# Mutating a minibinder against a tetratricopeptide repeat protein

The target is a tetratricopeptide repeat protein from the Terrabacteria group.

Target sequence: WAIAMRGETYRLMARYEEALADFTTAIRLDPKYDWAIARRGETYRLMARYEEALADLTTAIRLNPKDAWAIASRGQTYQAMERYEEALADLTTAIDLNPKDAWAIASRGQTYQAMERYEEALADFTTAIRLNPTYAWAIASRGQTYQAMERYEEALADFTTAIRLNP

Starting binder sequence: SSVSAFAKKQIKKIKKKIAELAEKKAEGASDEELKDMFQEIHDLLDKYKNENADNPVAMRIYKEMLKELSALL

Computed backbone of the complex, before any changes:
Amino acid sequence: WAIAMRGETYRLMARYEEALADFTTAIRLDPKYDWAIARRGETYRLMARYEEALADLTTAIRLNPKDAWAIASRGQTYQAMERYEEALADLTTAIDLNPKDAWAIASRGQTYQAMERYEEALADFTTAIRLNPTYAWAIASRGQTYQAMERYEEALADFTTAIRLNP
Amino acid sequence: SSVSAFAKKQIKKIKKKIAELAEKKAEGASDEELKDMFQEIHDLLDKYKNENADNPVAMRIYKEMLKELSALL
Repeated sequence: WAIAMRGETYRLMARYEEALADFTTAIRLDPKYDWAIARRGETYRLMARYEEALADLTTAIRLNPKDAWAIASRGQTYQAMERYEEALADLTTAIDLNPKDAWAIASRGQTYQAMERYEEALADFTTAIRLNPTYAWAIASRGQTYQAMERYEEALADFTTAIRLNP
Repeated sequence: SSVSAFAKKQIKKIKKKIAELAEKKAEGASDEELKDMFQEIHDLLDKYKNENADNPVAMRIYKEMLKELSALL
């Protein structure tokens, strides 16, 4: 398990090839280590190796069906692949399991926005912002959604706030 | 400082958990307890990164906390 913790540290440092090597070693030593499998899957996602990410994340979810983190990660993988309905299904499941995950909620908002389902996107971004009022990415994303709806004053307020948070 | 009060609360929680891990390791805590503590801290750091990625000062603090955690491996 120490090898898997080093692998996660490498992933968090964006040293993805080193992370893959450590996670693969940990999984070889314990093939049912769902946590390590999920983190290798996320590492593949961050590297844009989406089919490899799906394989790992699906295996991790089969081993632990209540892993909200792995489910959200697979939802993000589907979203990046423009498989929006599969992304919504996973992100909704992850949010049901962990309703205070601002990242999963904002990710579903992003998916709704890409599908031009703007009112649903606004609701999700607003929820993510309520959970973390300084979440600049979610604020800017809500601004973009308002702009797409031609609600320009609301968009301007959100963009101004996001700029202030990241000067 | 350039980090929000919300981010400062996240940092305080993460640093407290890292300190607790260091104490438990020195006390000879079980492998299972240490594993669970590392996983929890990694989750908190991942959440912090995702929510603060656009703030360079916050991300510098993130890298410092990662370094502190890795020293306990």

All structures here, and all gains, losses and ties in binding, are computed rather than measured.

## H42F

If H42F is made, binding is predicted to be better. His42, on the binder's second helix, lies against the target's Met5, Glu8 and Leu12 and hydrogen bonds to Thr9. Phenylalanine gives up that bond but keeps the other contacts and reaches Trp35. This largely nonpolar patch seems to value a hydrophobic ring above the hydrogen bond. H42F is carried forward.

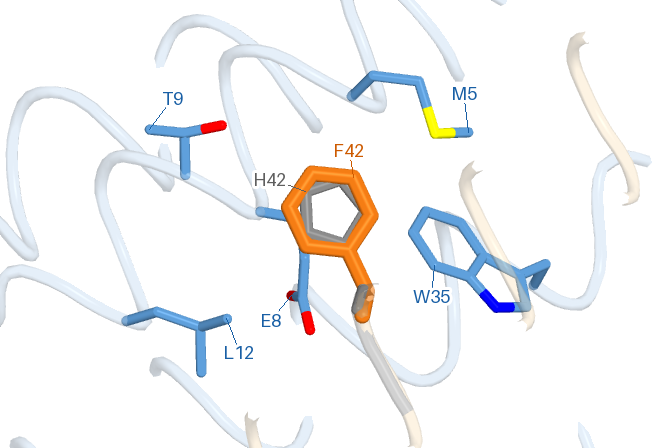
H42F, with the old side chain in gray, the new one in orange, and target residues Met5, Glu8, Thr9, Leu12 and Trp35 in blue. The close-ups each come from a single predicted structure, whose polar contacts are dashed; the description keeps to bonds found in a majority of the models.

## F42L/N55T/L73M

For F42L/N55T/L73M, predicted binding deteriorates sharply relative to the best design so far. Leu42 loses the ring's contacts with the target's Leu12 and Trp35. The binder's Thr55 stays peripheral, and Met73 meets the target's Met5 and Arg6 as leucine did. The lost ring is the likeliest cause, although it is not tested alone here.

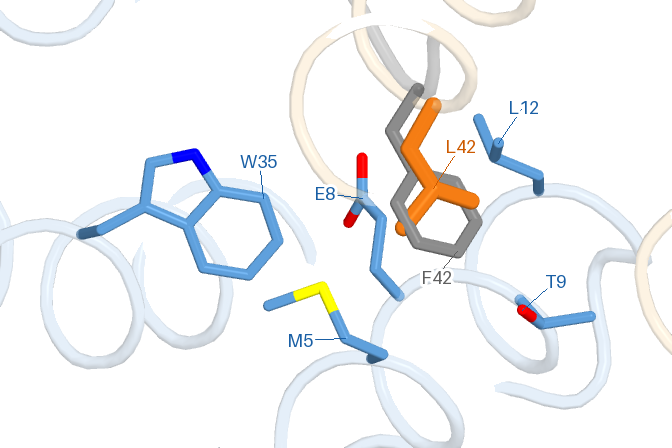
F42L beside target residues Met5, Glu8, Thr9, Leu12 and Trp35.

## N50K

Judged against the best design so far, the N50K mutant has a firmer modelled hold on the target. Lysine rests on the target's Trp103, as asparagine did, and the binder's Tyr62 regains contact with target Leu12. A long, positively charged side chain can suit an aromatic face, which may explain the gain. N50K joins H42F.

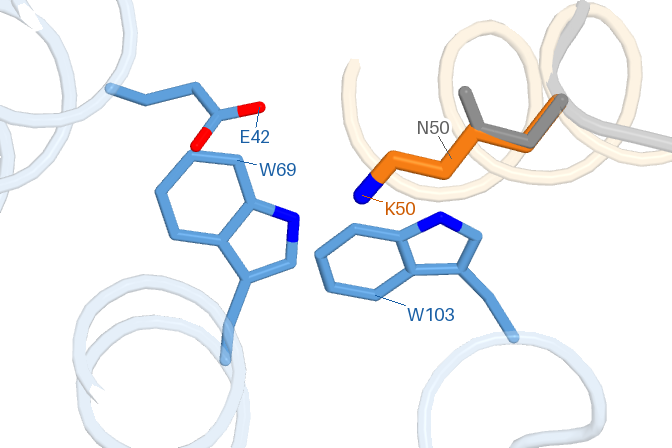
N50K with target residues Glu42, Trp69 and Trp103.

## F38H/F42H/K50R

The F38H/F42H/K50R mutant is expected to bind far less strongly. His38 still meets the target's Trp1 and Met5, but with a more polar ring. His42 recovers the hydrogen bond to target Thr9 while losing Leu12 and Trp35. Arg50 forms a salt bridge with target Glu42, yet also approaches the positive Arg11 and Arg45. Poorer nonpolar packing and charge repulsion may both contribute.

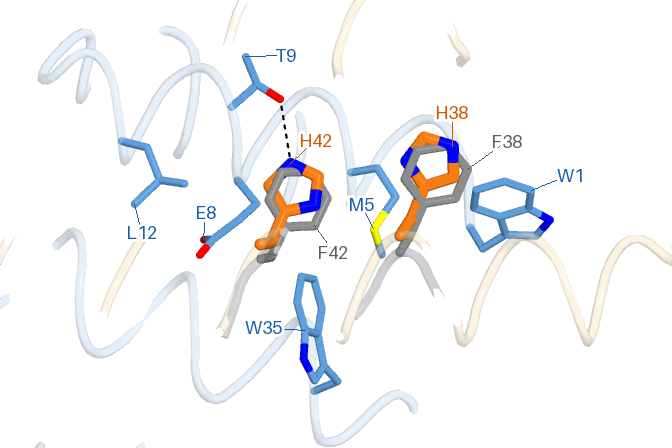
F42H and F38H near target residues Trp1, Met5, Thr9, Leu12 and Trp35.

## N55S

Bearing N55S, the binder has about the same predicted affinity. This loop residue only grazes the target's Leu165 and Asn166 as asparagine, and Asn166 as serine, so little seems to be at stake. Asn55 stays.

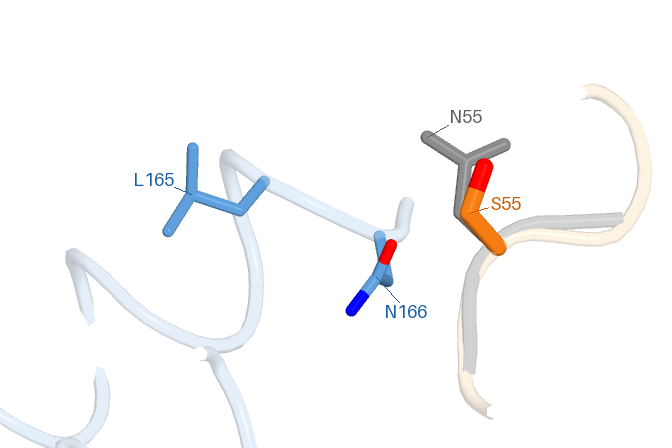
N55S beside target residues Leu165 and Asn166.

## Q39W/F42L/D46M

With Q39W/F42L/D46M, computed binding gets much worse. The mutant cannot be placed reliably on the target, so its new contacts are unknown. The mutations remove Gln39's hydrogen bond to target Tyr33, the Phe42 ring, and Asp46's polar links to target Arg11 and Trp69. Any of these losses could matter.

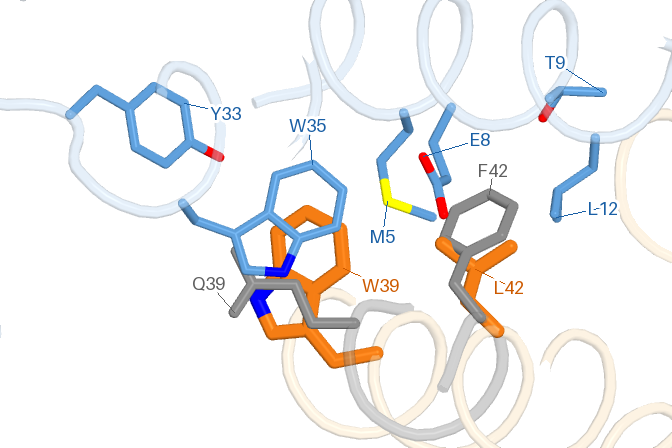
F42L and Q39W with target residues Met5, Leu12, Tyr33 and Trp35.

## D31S

If D31S is made, predicted binding is comparable. Asp31 barely reaches the target's Trp1, whereas serine hydrogen bonds to it. A bond at the rim of an interface competes with water, perhaps explaining why it adds so little. The best design so far is unchanged.

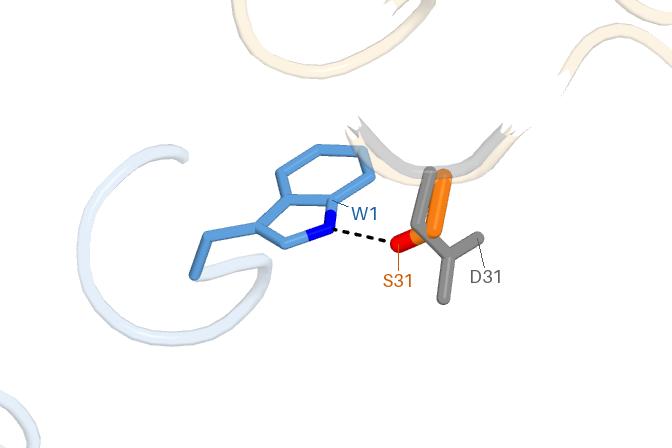
D31S next to target residue Trp1.

## S70I

For S70I, modelled binding deteriorates. Ser70, on the binder's third helix, only brushes the target's Thr9. Isoleucine packs against it, but the binder's Asp46 and Tyr62 both lose their packing with target Leu12. The bulkier, branched side chain may buy its contact by disturbing the fit nearby.

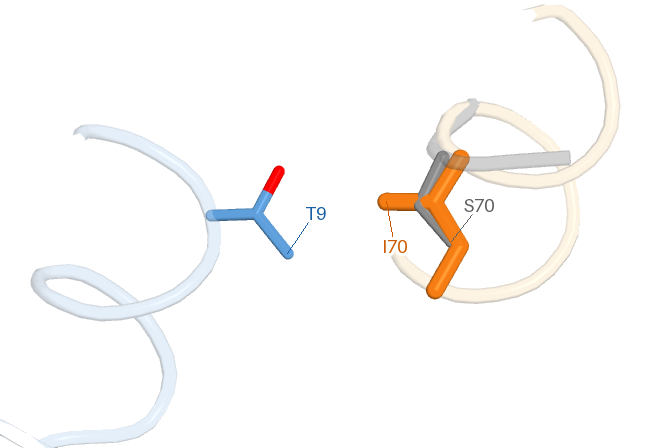
S70I next to target residue Thr9.

## K35E/F42Y/L45F

Judged against the best design so far, the predicted hold of K35E/F42Y/L45F is neither firmer nor looser. Tyr42 keeps the phenylalanine's contacts and adds hydrogen bonds to the target's Thr9 and Met5 backbone. Glu35 bonds to target Tyr33 as the binder's Gln39 lets go of it, and Phe45 hardly reaches target Leu12. Tyrosine appears tolerated at position 42, though opposing effects could be cancelling. These mutations are not kept.

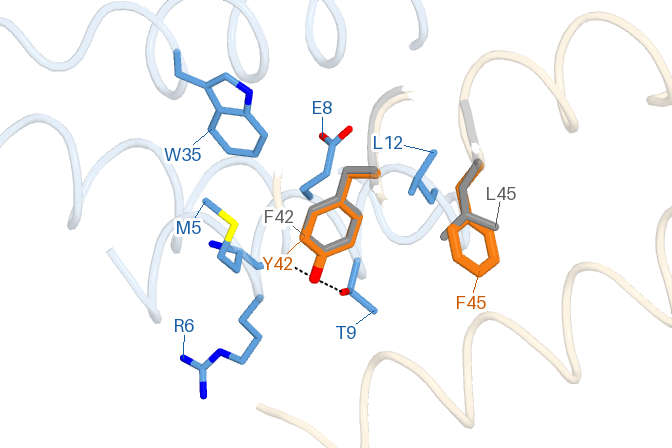
F42Y and L45F among target residues Met5, Arg6, Glu8, Thr9, Leu12 and Trp35.

## K49R/Y62H/L66D

The K49R/Y62H/L66D mutant is predicted to bind less strongly. Arg49 brings positive charge near the target's Arg11, and His62 lacks tyrosine's hydrogen bond to the target's Leu12 backbone. Asp66 largely abandons the target surface that leucine covered, formed by Thr9, Leu12 and Met13. A carboxylate probably suits that surface poorly, but the blame cannot be apportioned.

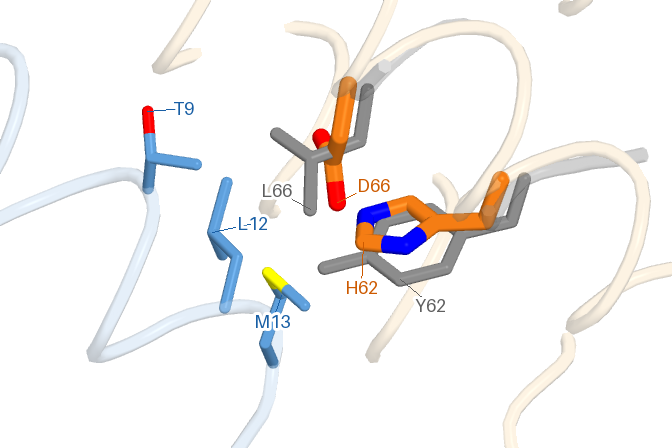
L66D and Y62H facing target residues Thr9, Leu12 and Met13.

## D46S

Bearing D46S, the binder is expected to hold the target less strongly. Asp46 forms a salt bridge with the target's Arg11, hydrogen bonds to Trp69 and touches Leu12. Short, neutral serine scarcely reaches any of them, suggesting that the carboxylate's polar interactions are valuable.

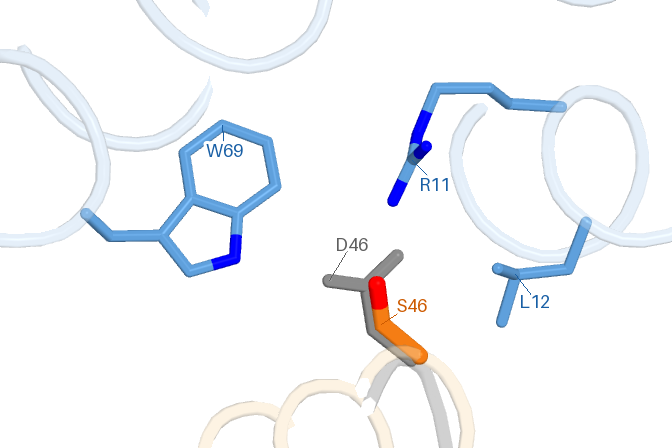
D46S with target residues Arg11, Leu12 and Trp69.

## L66W

When it comes to L66W, predicted binding gets much worse. Tryptophan still touches the target's Thr9 and Met13 but loses Leu12, as does the binder's Asp46. Hydrophobicity alone seems insufficient here, and the indole may be too large to sit as leucine does.

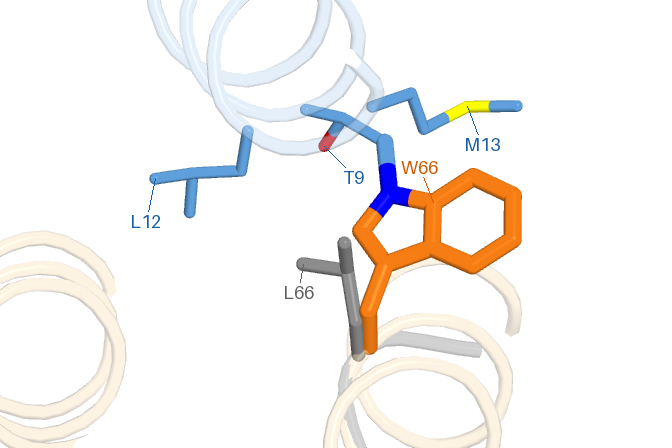
L66W against target residues Thr9, Leu12 and Met13.

## D31S/Q39M/Y62L

If D31S/Q39M/Y62L is made, binding is expected to be better. Ser31 hydrogen bonds to the target's Trp1. Met39 drops glutamine's bond to target Tyr33 and lays a nonpolar side chain against Met5 and Trp35. Leu62 loses the backbone bond and most contact with target Leu12, which the binder's Lys49 now leans on.

D31S was neutral alone, which points toward the other mutations or the combination. A better hydrophobic match at position 39 is plausible but unproven. All three are carried forward.

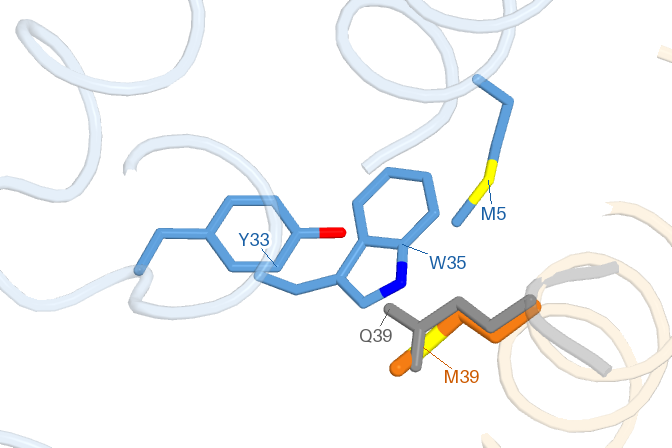
Q39M with target residues Met5, Tyr33 and Trp35.

## L73F

For L73F, computed binding is essentially unchanged from the best design so far. Either side chain at the binder's C terminus lies against the target's Met5 and Arg6, and the larger ring finds no new partner. Leu73 stays.

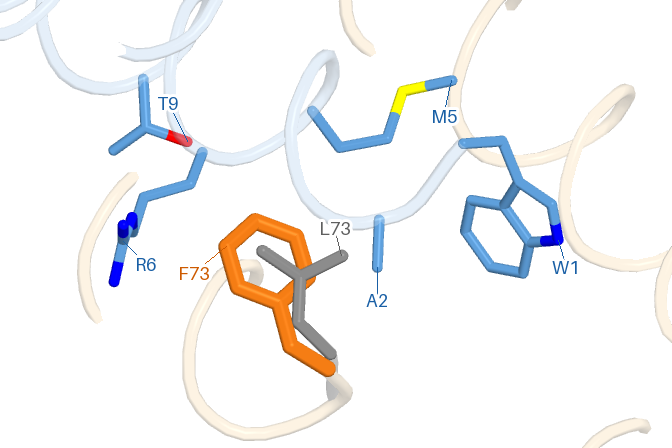
L73F near target residues Trp1, Ala2, Met5, Arg6 and Thr9.

## D46E

Compared with the best design so far, the D46E mutant has a looser predicted grip. Glutamate preserves the salt bridge to the target's Arg11 and the hydrogen bond to Trp69. However, its charge lies near target Glu42 as well as Glu8, which aspartate already approached. Added repulsion, or the cost of ordering a longer side chain, could explain the loss.

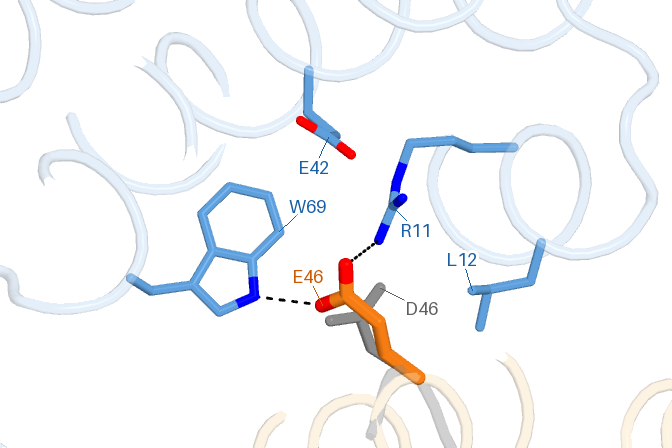
D46E among target residues Arg11, Leu12, Glu42 and Trp69.

## F42I

The F42I mutant is predicted to bind less strongly. Phe42 spans the target's Met5, Glu8, Thr9, Leu12 and Trp35, while isoleucine retains only Glu8. This single mutation supports the idea that the site needs the reach and flat shape of a ring as well as nonpolar character.

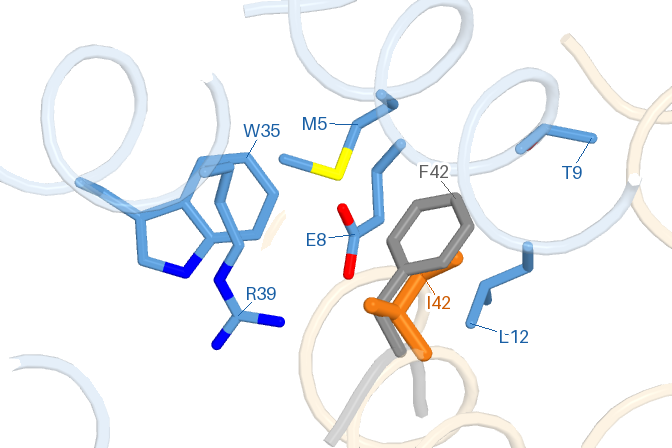
F42I with target residues Met5, Glu8, Thr9, Leu12, Trp35 and Arg39.

## L66K

Bearing L66K, the binder has far weaker modelled affinity. Lysine keeps leucine's contact with the target's Leu12 but loses Thr9. It also brings a charge with no acidic partner to a mostly nonpolar surface, where shedding water is probably costly.

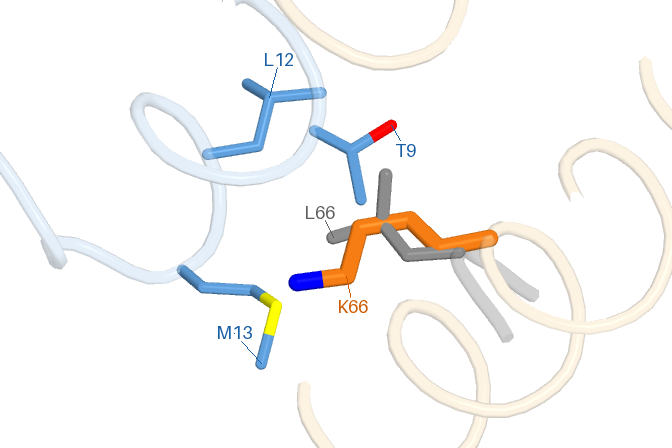
L66K facing target residues Thr9, Leu12 and Met13.

## The final design and what the target wants

The best design overall carries D31S/Q39M/H42F/N50K/Y62L and is predicted to bind far better than the starting design, with a confidently modelled interface.

Final binder sequence: SSVSAFAKKQIKKIKKKIAELAEKKAEGASSEELKDMFMEIFDLLDKYKKENADNPVAMRILKEMLKELSALL

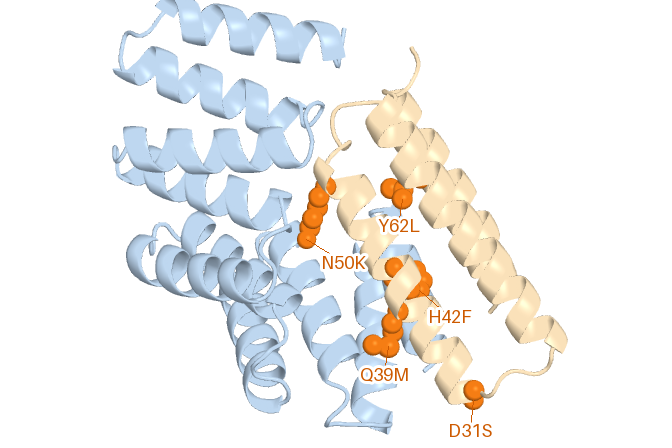
The final complex, with the target in pale blue, the binder in pale orange, and side chains that differ from the start as orange spheres.

The predictions favor an interface carried by the binder's second helix. Position 42 wants an aromatic ring spanning the target's Met5, Leu12 and Trp35: phenylalanine, or possibly tyrosine. Position 46 wants aspartate, which engages target Arg11 and Trp69, and position 50 does well with lysine against target Trp103. The binder's Phe38 and Met39 extend the nonpolar contact around target Met5, although neither is tested alone. On the third helix, position 66 favors leucine against target Thr9 and Leu12.

The predictions disfavor histidine or aliphatic side chains at binder position 42, serine or glutamate at 46, charge or great bulk at 66, and isoleucine at 70. The single mutations at peripheral positions 31, 55 and 73 make little difference. An added hydrogen bond or contact does not by itself improve predicted binding, which seems to depend more on matching shape and charge at the center of the site.